Student: The target is a peptidase YpeB-like protein from Micromonosporaceae. What is its binding site like?

Tutor: It combines strands bearing acidic and hydrophobic side chains with loops rich in arginine. Every structure and effect on binding here is computed, not measured.

Student: The target sequence is: MTDAELIAIARARAAELGRTSLSDAEVEVLGPEAEVLLRDPRYARGGGLLVIIETATGTVLRVIPQL

The starting antibody Fv is: VH: EVQLVESGGGLVQPGGSLRLSCAASGFTLSRFLMNWVRQAPGKGLEWVGEIESKSQGGTTHYAESVKGRFTISRDDSKNSLYLQMNSLKTEDTAVYYCAREKTFPFRRERGNRYEFPWGQGTTVTVSS VL: DIVMTQTPLSLSVTPGQPASISCKSSQSLVNDYGNTHLNWVLQKPGQSPQRLIYEVSNRDSGVPDRFSGSGSGTDFTLKISRVEAEDVGVYYCMQSFGELTFGQGTKLEIK

Predicted complex (target, then binder):
């Protein structure tokens, strides 16, 4: 699964939560799991989401709000 | 094991310059928003300035009282933060702290993203 | 510039008794995502500051559960359910909605 596919999955989940302004994305793949960090560039503090995805299935395992 | 250690404080005359250092260990400094905060003798805490994480562009911001005189920078190869202080005034006399603020690190980031560690401080005295 | 106003500025407490510190901000500390950027910081005598509470009510690691934070918008409270000798120091509220600003501090002493 590519970084672009992982980011698309994470953004789709963020949109379900009403968060459409998280325009910055970073990806880290850690074996069977990927972490997609979504951020709003307006804020140096708060407002982001960390989305945990199973790389084999694209299943979102967890969403962790960044306080 | 996360540590911040300030150094470079001392006695300086008004109009002089001084460069403070903040050495970080146990985490990658450039992944975090970093602050300088000072405390004049017998007074409360006063924010001096910040540098955003490298991924957020490394932008600096300063308190009005120091803008144009103080400059914050970072050296990633030394995992260190700096405060260059020029045109020092007696009201700049304080203990200077560096502090790590949270950013948006991945779960495996070694520095705890919810901690807000402070260094021990370094004393700057501006006196004629 | 977000102004943080603490009351009281000094507090003398019998060991084992509760303590309460109020902090008011000049504007809402709530961002578009519902994060409330209010923190509490303790500076013990002769030590550097240490954060106790972030996001109104979340204790930092190692902070005893006798410390609790509450509030919303612009009005915030730090409570210590049973004051101990090790709790002496100066307590600051600190906003991180934008560039950091601090309250004046509340000095807590044991009587």

Tutor: H: and L: mark the binder's heavy and light chains; unprefixed residues are the target's. Numbering runs sequentially along each chain.

Student: With histidine in place of H:Phe106 and glutamate in place of L:His37, does the binder attach better?

Tutor: No, it is predicted to attach less well. H:Phe106, in CDR-H3, lies across strand residues including Val27, Leu37 and Leu50, while L:His37 touches Arg45. The mutant cannot be placed reliably, and neither swap can be blamed alone. The start remains the working design.

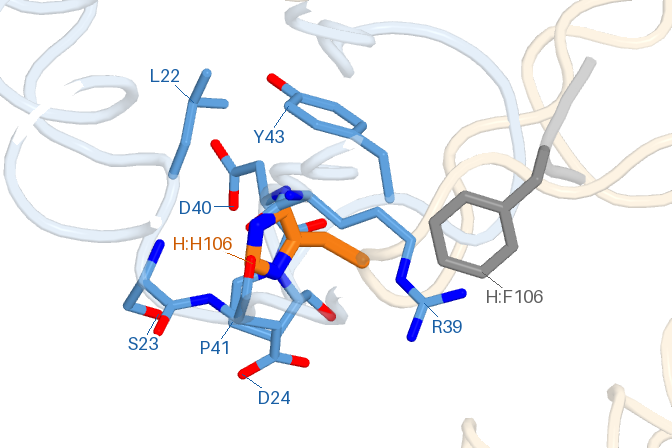
Histidine in place of H:Phe106, overlaid on the earlier pose with Leu22, Arg39 and Tyr43 drawn; the old side chain is gray, the new orange and the target's residues blue. The close-ups each come from a single predicted structure, whose polar contacts are dashed; only those that persist from model to model count as bonds in the text.

Student: Is binding worse or better with tyrosine in place of L:Asp32?

Tutor: Worse, by prediction, so aspartate stays. In CDR-L1 it forms a salt bridge with Arg42 and a hydrogen bond with Tyr43. Tyrosine's position is uncertain, but losing the charge pair is a plausible cause.

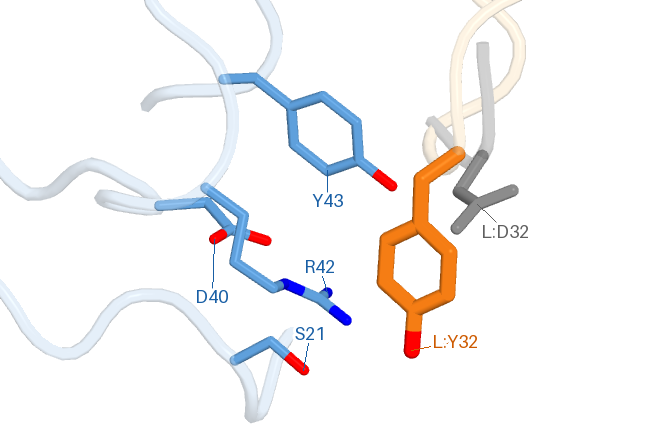
Tyrosine in place of L:Asp32, with Arg42 and Tyr43.

Student: Could isoleucine in place of H:Leu33, with serine in place of H:Arg108, cost the binder some grip?

Tutor: No, the modelled grip tightens, and this becomes the working design. In CDR-H1, isoleucine keeps leucine's contact with Arg45 and adds Ala44. In CDR-H3, serine trades contact with Leu30 for a hydrogen bond to Glu28, which also gains a salt bridge from H:Arg31. Either swap might contribute.

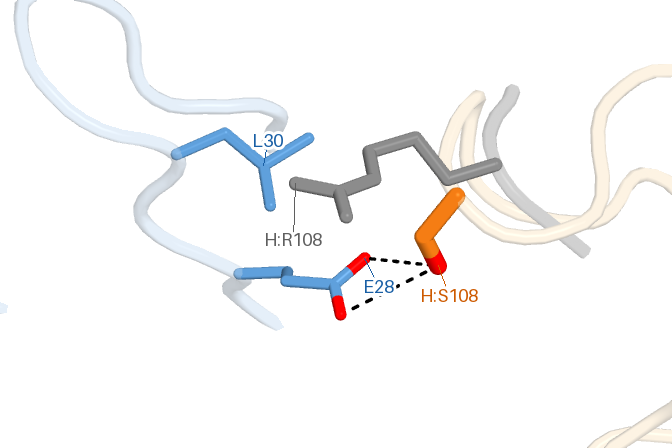
Serine in place of H:Arg108, with Glu28 and Leu30.

Student: Say what glutamate in place of L:His37 does to the interaction by itself.

Tutor: It greatly loosens the predicted interaction, so histidine stays against Arg45. No dependable structure emerges, but Arg45 already pairs with H:Glu50 and H:Glu101, and another acid may crowd in too much negative charge.

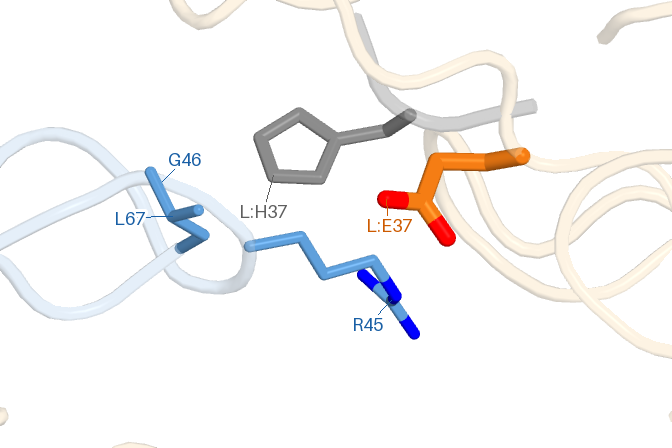
Glutamate in place of L:His37, with Arg45 and Gly46.

Student: Does binding rise with threonine in place of H:Ser55?

Tutor: No, computed binding stays flat. This CDR-H2 serine hydrogen-bonds to Glu26 and Arg39. Threonine loses the Arg39 bond but keeps the other and rests against Glu26, perhaps an even trade. Serine stays.

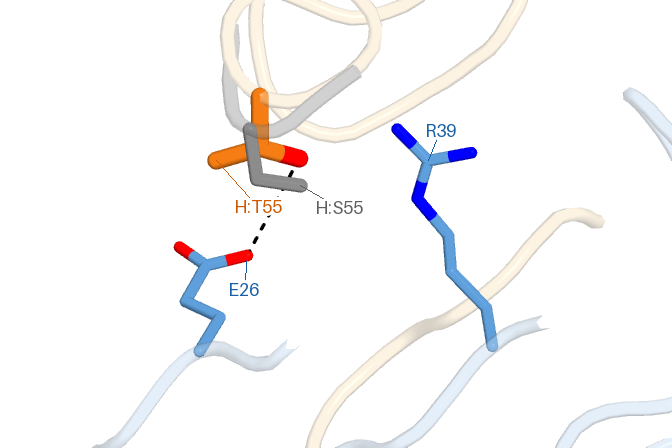
Threonine in place of H:Ser55, with Glu26 and Arg39.

Student: If the working design acquires valine in place of H:Pro105, which way does binding move?

Tutor: Upward, the prediction says, and valine is kept. Proline only grazes Leu50; valine also brushes Leu37 and Gln66. H:Ser55 now bonds to Arg39 through its backbone instead. Such light contacts explain little, though removing proline's ring may let CDR-H3 settle better.

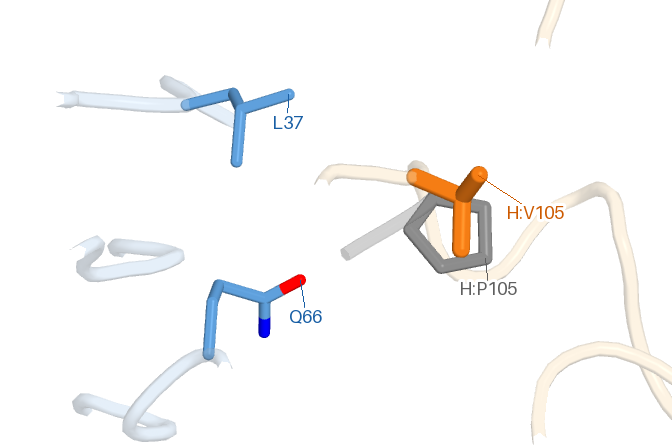
Valine in place of H:Pro105, with Leu37 and Gln66.

Student: Does the binder attach better with phenylalanine in place of H:Val105?

Tutor: No, it is expected to attach about as before. Valine's faint contacts give way to a backbone hydrogen bond with Gln66, and H:Arg107 reaches Ile64, but H:Arg31 loses its bridge to Glu28. The ring itself finds no evident packing, and valine stays.

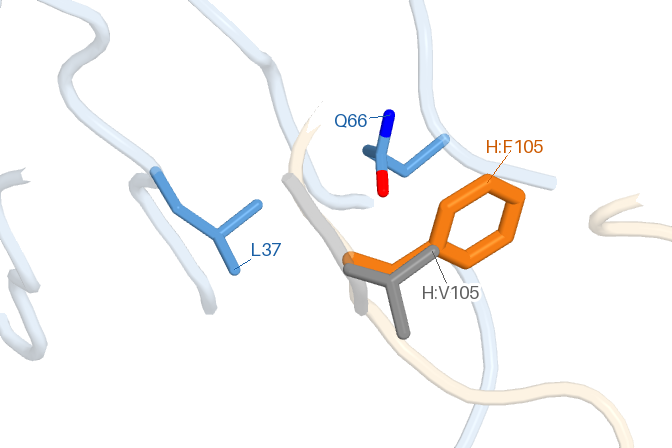
Phenylalanine in place of H:Val105, with Leu37 and Gln66.

Student: Is binding worse or better with methionine in place of H:Phe104 and isoleucine in place of L:Gly98?

Tutor: Neither; predicted binding is about unchanged. Methionine keeps the ring's contacts with Leu37, Arg39, Gly48 and Gln66 but loses Ala44, Arg45 and Gly46. In CDR-L3, isoleucine gives up glycine's backbone bond to Arg45. L:Phe97 newly meets Tyr43, possibly compensating. Neither swap is kept.

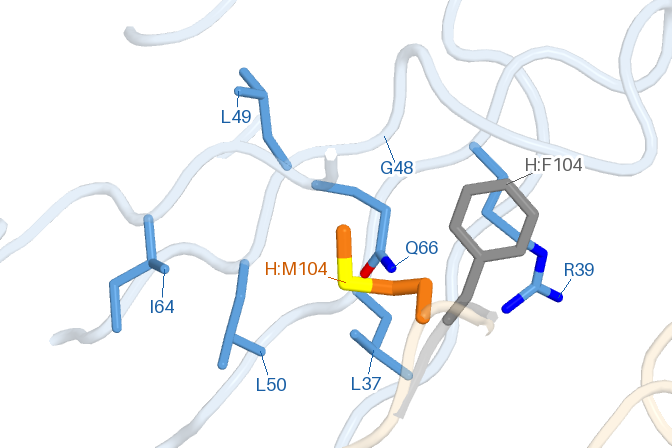
Methionine in place of H:Phe104, with Leu37, Arg39, Gly48 and Gln66.

Student: Could leucine in place of H:Glu52 cost some grip?

Tutor: No, the computed grip tightens, and leucine is carried forward. The CDR-H2 glutamate hardly reaches Ala44, whereas leucine sits against it. A nonpolar neighbour probably suits alanine's methyl group better, outweighing a lost backbone bond from L:Ser96 to Arg45. H:Arg113 also gains a bond to Pro65's backbone.

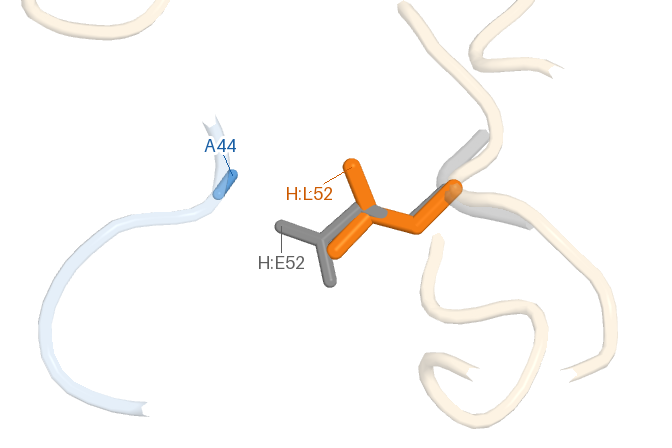
Leucine in place of H:Glu52, with Ala44.

Student: What do aspartate in place of H:Glu50 and tyrosine in place of L:Asn31 do to the interaction?

Tutor: They loosen it in the model, so both are dropped. Aspartate retains the Arg45 salt bridge, and tyrosine keeps Tyr43 while adding Gly46, Gly47 and a hydrogen bond to Asp40. However, H:Ser55 loses Glu26, H:Phe104 loses Ala44 and H:Val105 loses a backbone bond to Gln66. The local gains may disturb the wider fit.

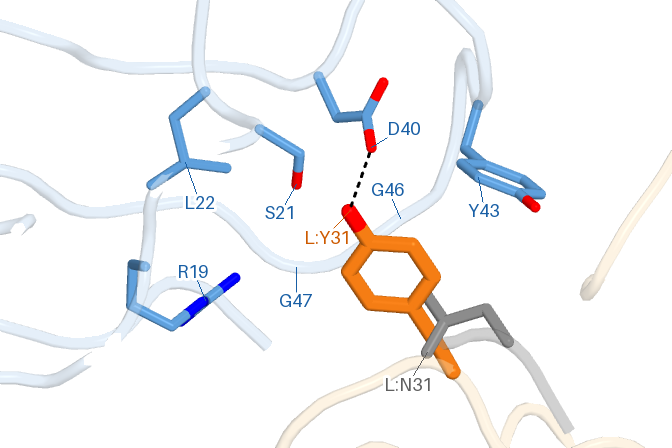
Tyrosine in place of L:Asn31, with Asp40, Tyr43, Gly46 and Gly47.

Student: Determine whether binding rises with leucine back in place of H:Ile33.

Tutor: No, it is predicted to stay flat. Leucine holds Arg45 but lets go of Ala44, suggesting that this contact matters little now. Isoleucine stays.

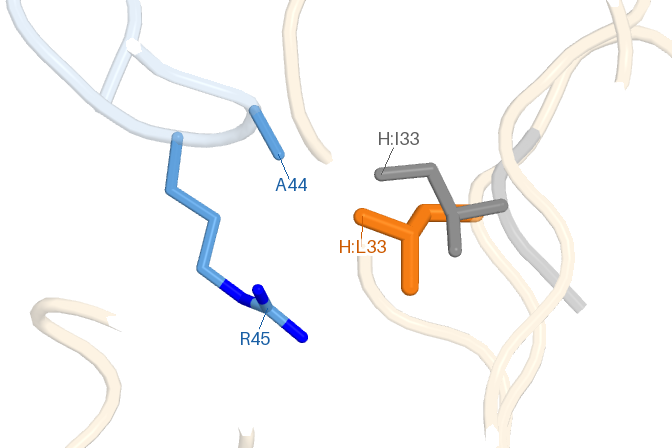
Leucine in place of H:Ile33, with Ala44 and Arg45.

Student: Suppose the working design takes isoleucine in place of H:Phe106. Where does binding go?

Tutor: Probably nowhere; the prediction is flat. The ring spans Glu26, Val27, Glu28, Glu35, Leu37 and Leu50, while isoleucine reaches only Leu50. H:Phe104 also loses packing, though H:Tyr114 gains a bond to Leu67's backbone. The contacts do not readily explain this tolerance. Phenylalanine stays.

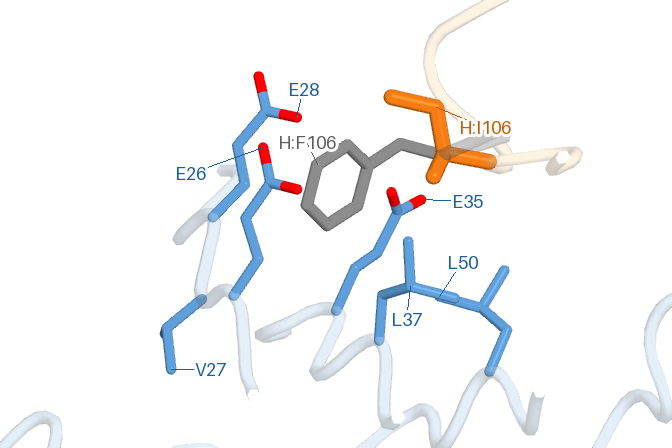
Isoleucine in place of H:Phe106, with Val27, Leu37 and Leu50.

Student: With arginine back in place of H:Ser108, does the binder attach better?

Tutor: Yes, it is predicted to, and arginine is kept. Serine's hydrogen bond to Glu28 becomes a salt bridge with packing, and H:Arg31 shifts its bridge from Glu28 to Glu26. Giving each acid a positive partner probably helps. In the start this arginine touches Leu30 instead, so its value seems to depend on its surroundings.

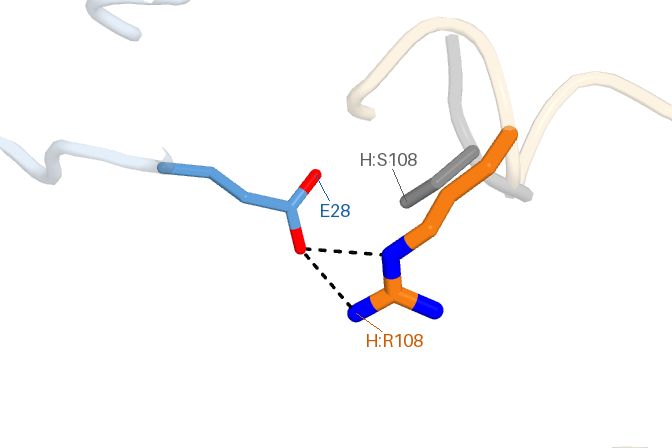
Arginine in place of H:Ser108, with Glu28.

Student: Is binding worse or better with leucine in place of H:Arg110 and asparagine in place of H:Tyr114?

Tutor: Better, as modelled, and this CDR-H3 mutant becomes the working design. H:Arg110 sits near Arg62, so leucine, which just skims Ile64, may relieve repulsion. Asparagine abandons tyrosine's contact with Leu67, which L:Tyr54 takes up. The swaps' contributions cannot be separated.

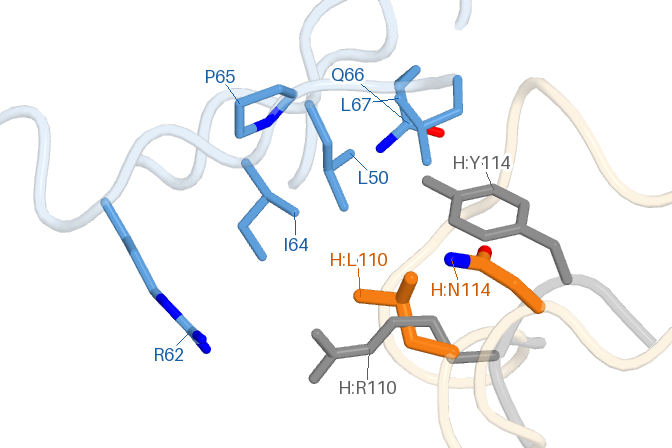
Leucine in place of H:Arg110 and asparagine in place of H:Tyr114, with Arg62, Ile64 and Leu67.

Student: Could arginine in place of H:Ser55, with threonine in place of H:Phe104, cost some grip?

Tutor: Yes, the predicted grip loosens, and neither is kept. Arginine trades serine's hydrogen bonds for a salt bridge with Glu26 but brings positive charge near Arg39. Threonine hydrogen-bonds to Arg39 yet loses the ring's packing against Ala44, Arg45 and Gly46. Repulsion, lost packing or both could be responsible.

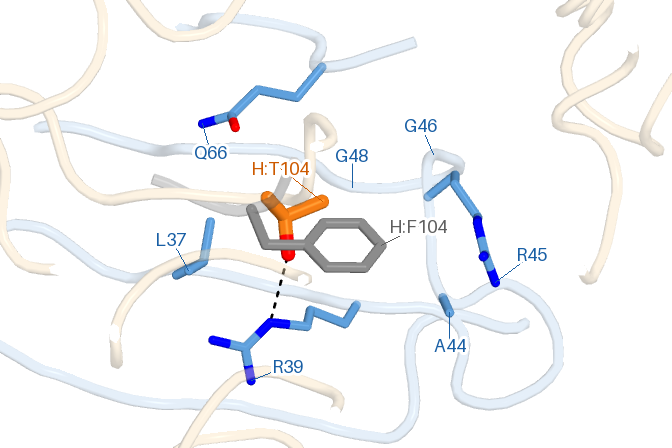
Threonine in place of H:Phe104, with Arg39, Ala44, Arg45 and Gly46.

Student: Which design is best overall?

Tutor: The one carrying H:Ile33, H:Leu52, H:Val105, H:Leu110 and H:Asn114. It is predicted to bind far better than the start, with a confidently modelled interface. Its sequence is: VH: EVQLVESGGGLVQPGGSLRLSCAASGFTLSRFIMNWVRQAPGKGLEWVGEILSKSQGGTTHYAESVKGRFTISRDDSKNSLYLQMNSLKTEDTAVYYCAREKTFVFRRELGNRNEFPWGQGTTVTVSS VL: DIVMTQTPLSLSVTPGQPASISCKSSQSLVNDYGNTHLNWVLQKPGQSPQRLIYEVSNRDSGVPDRFSGSGSGTDFTLKISRVEAEDVGVYYCMQSFGELTFGQGTKLEIK

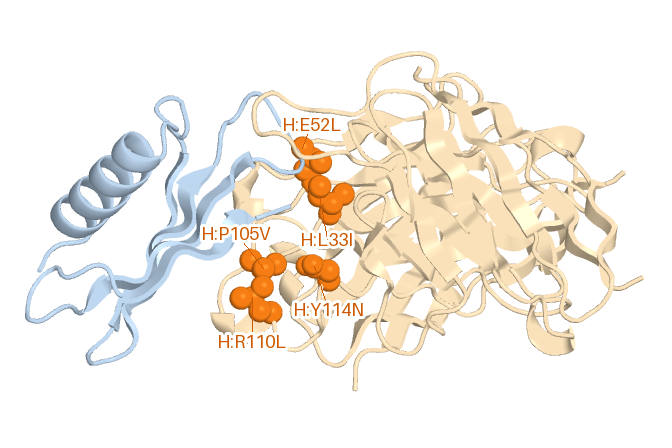
The whole final complex, with the target pale blue, the binder pale orange and side chains differing from the start as orange spheres.

Student: What does this target want from a binder?

Tutor: The predictions favor matched charges: acids at H:50 and H:101 around Arg45, aspartate at L:32 facing Arg42, and arginines at H:31, H:107 and H:108 facing Glu26, Glu33, Glu35 and Glu28. They favor nonpolar side chains at H:33 and H:52 beside Ala44, and valine over proline at H:105. H:Phe104, H:Phe106 and L:Tyr33 supply broad packing, although mutants with methionine at H:104 or isoleucine at H:106 hold up.

Above all, they disfavor glutamate at L:37, then tyrosine at L:32. More tentatively, since the evidence comes from paired swaps, they argue against polar replacements for those phenylalanines and against positive charge beside Arg39 or Arg62.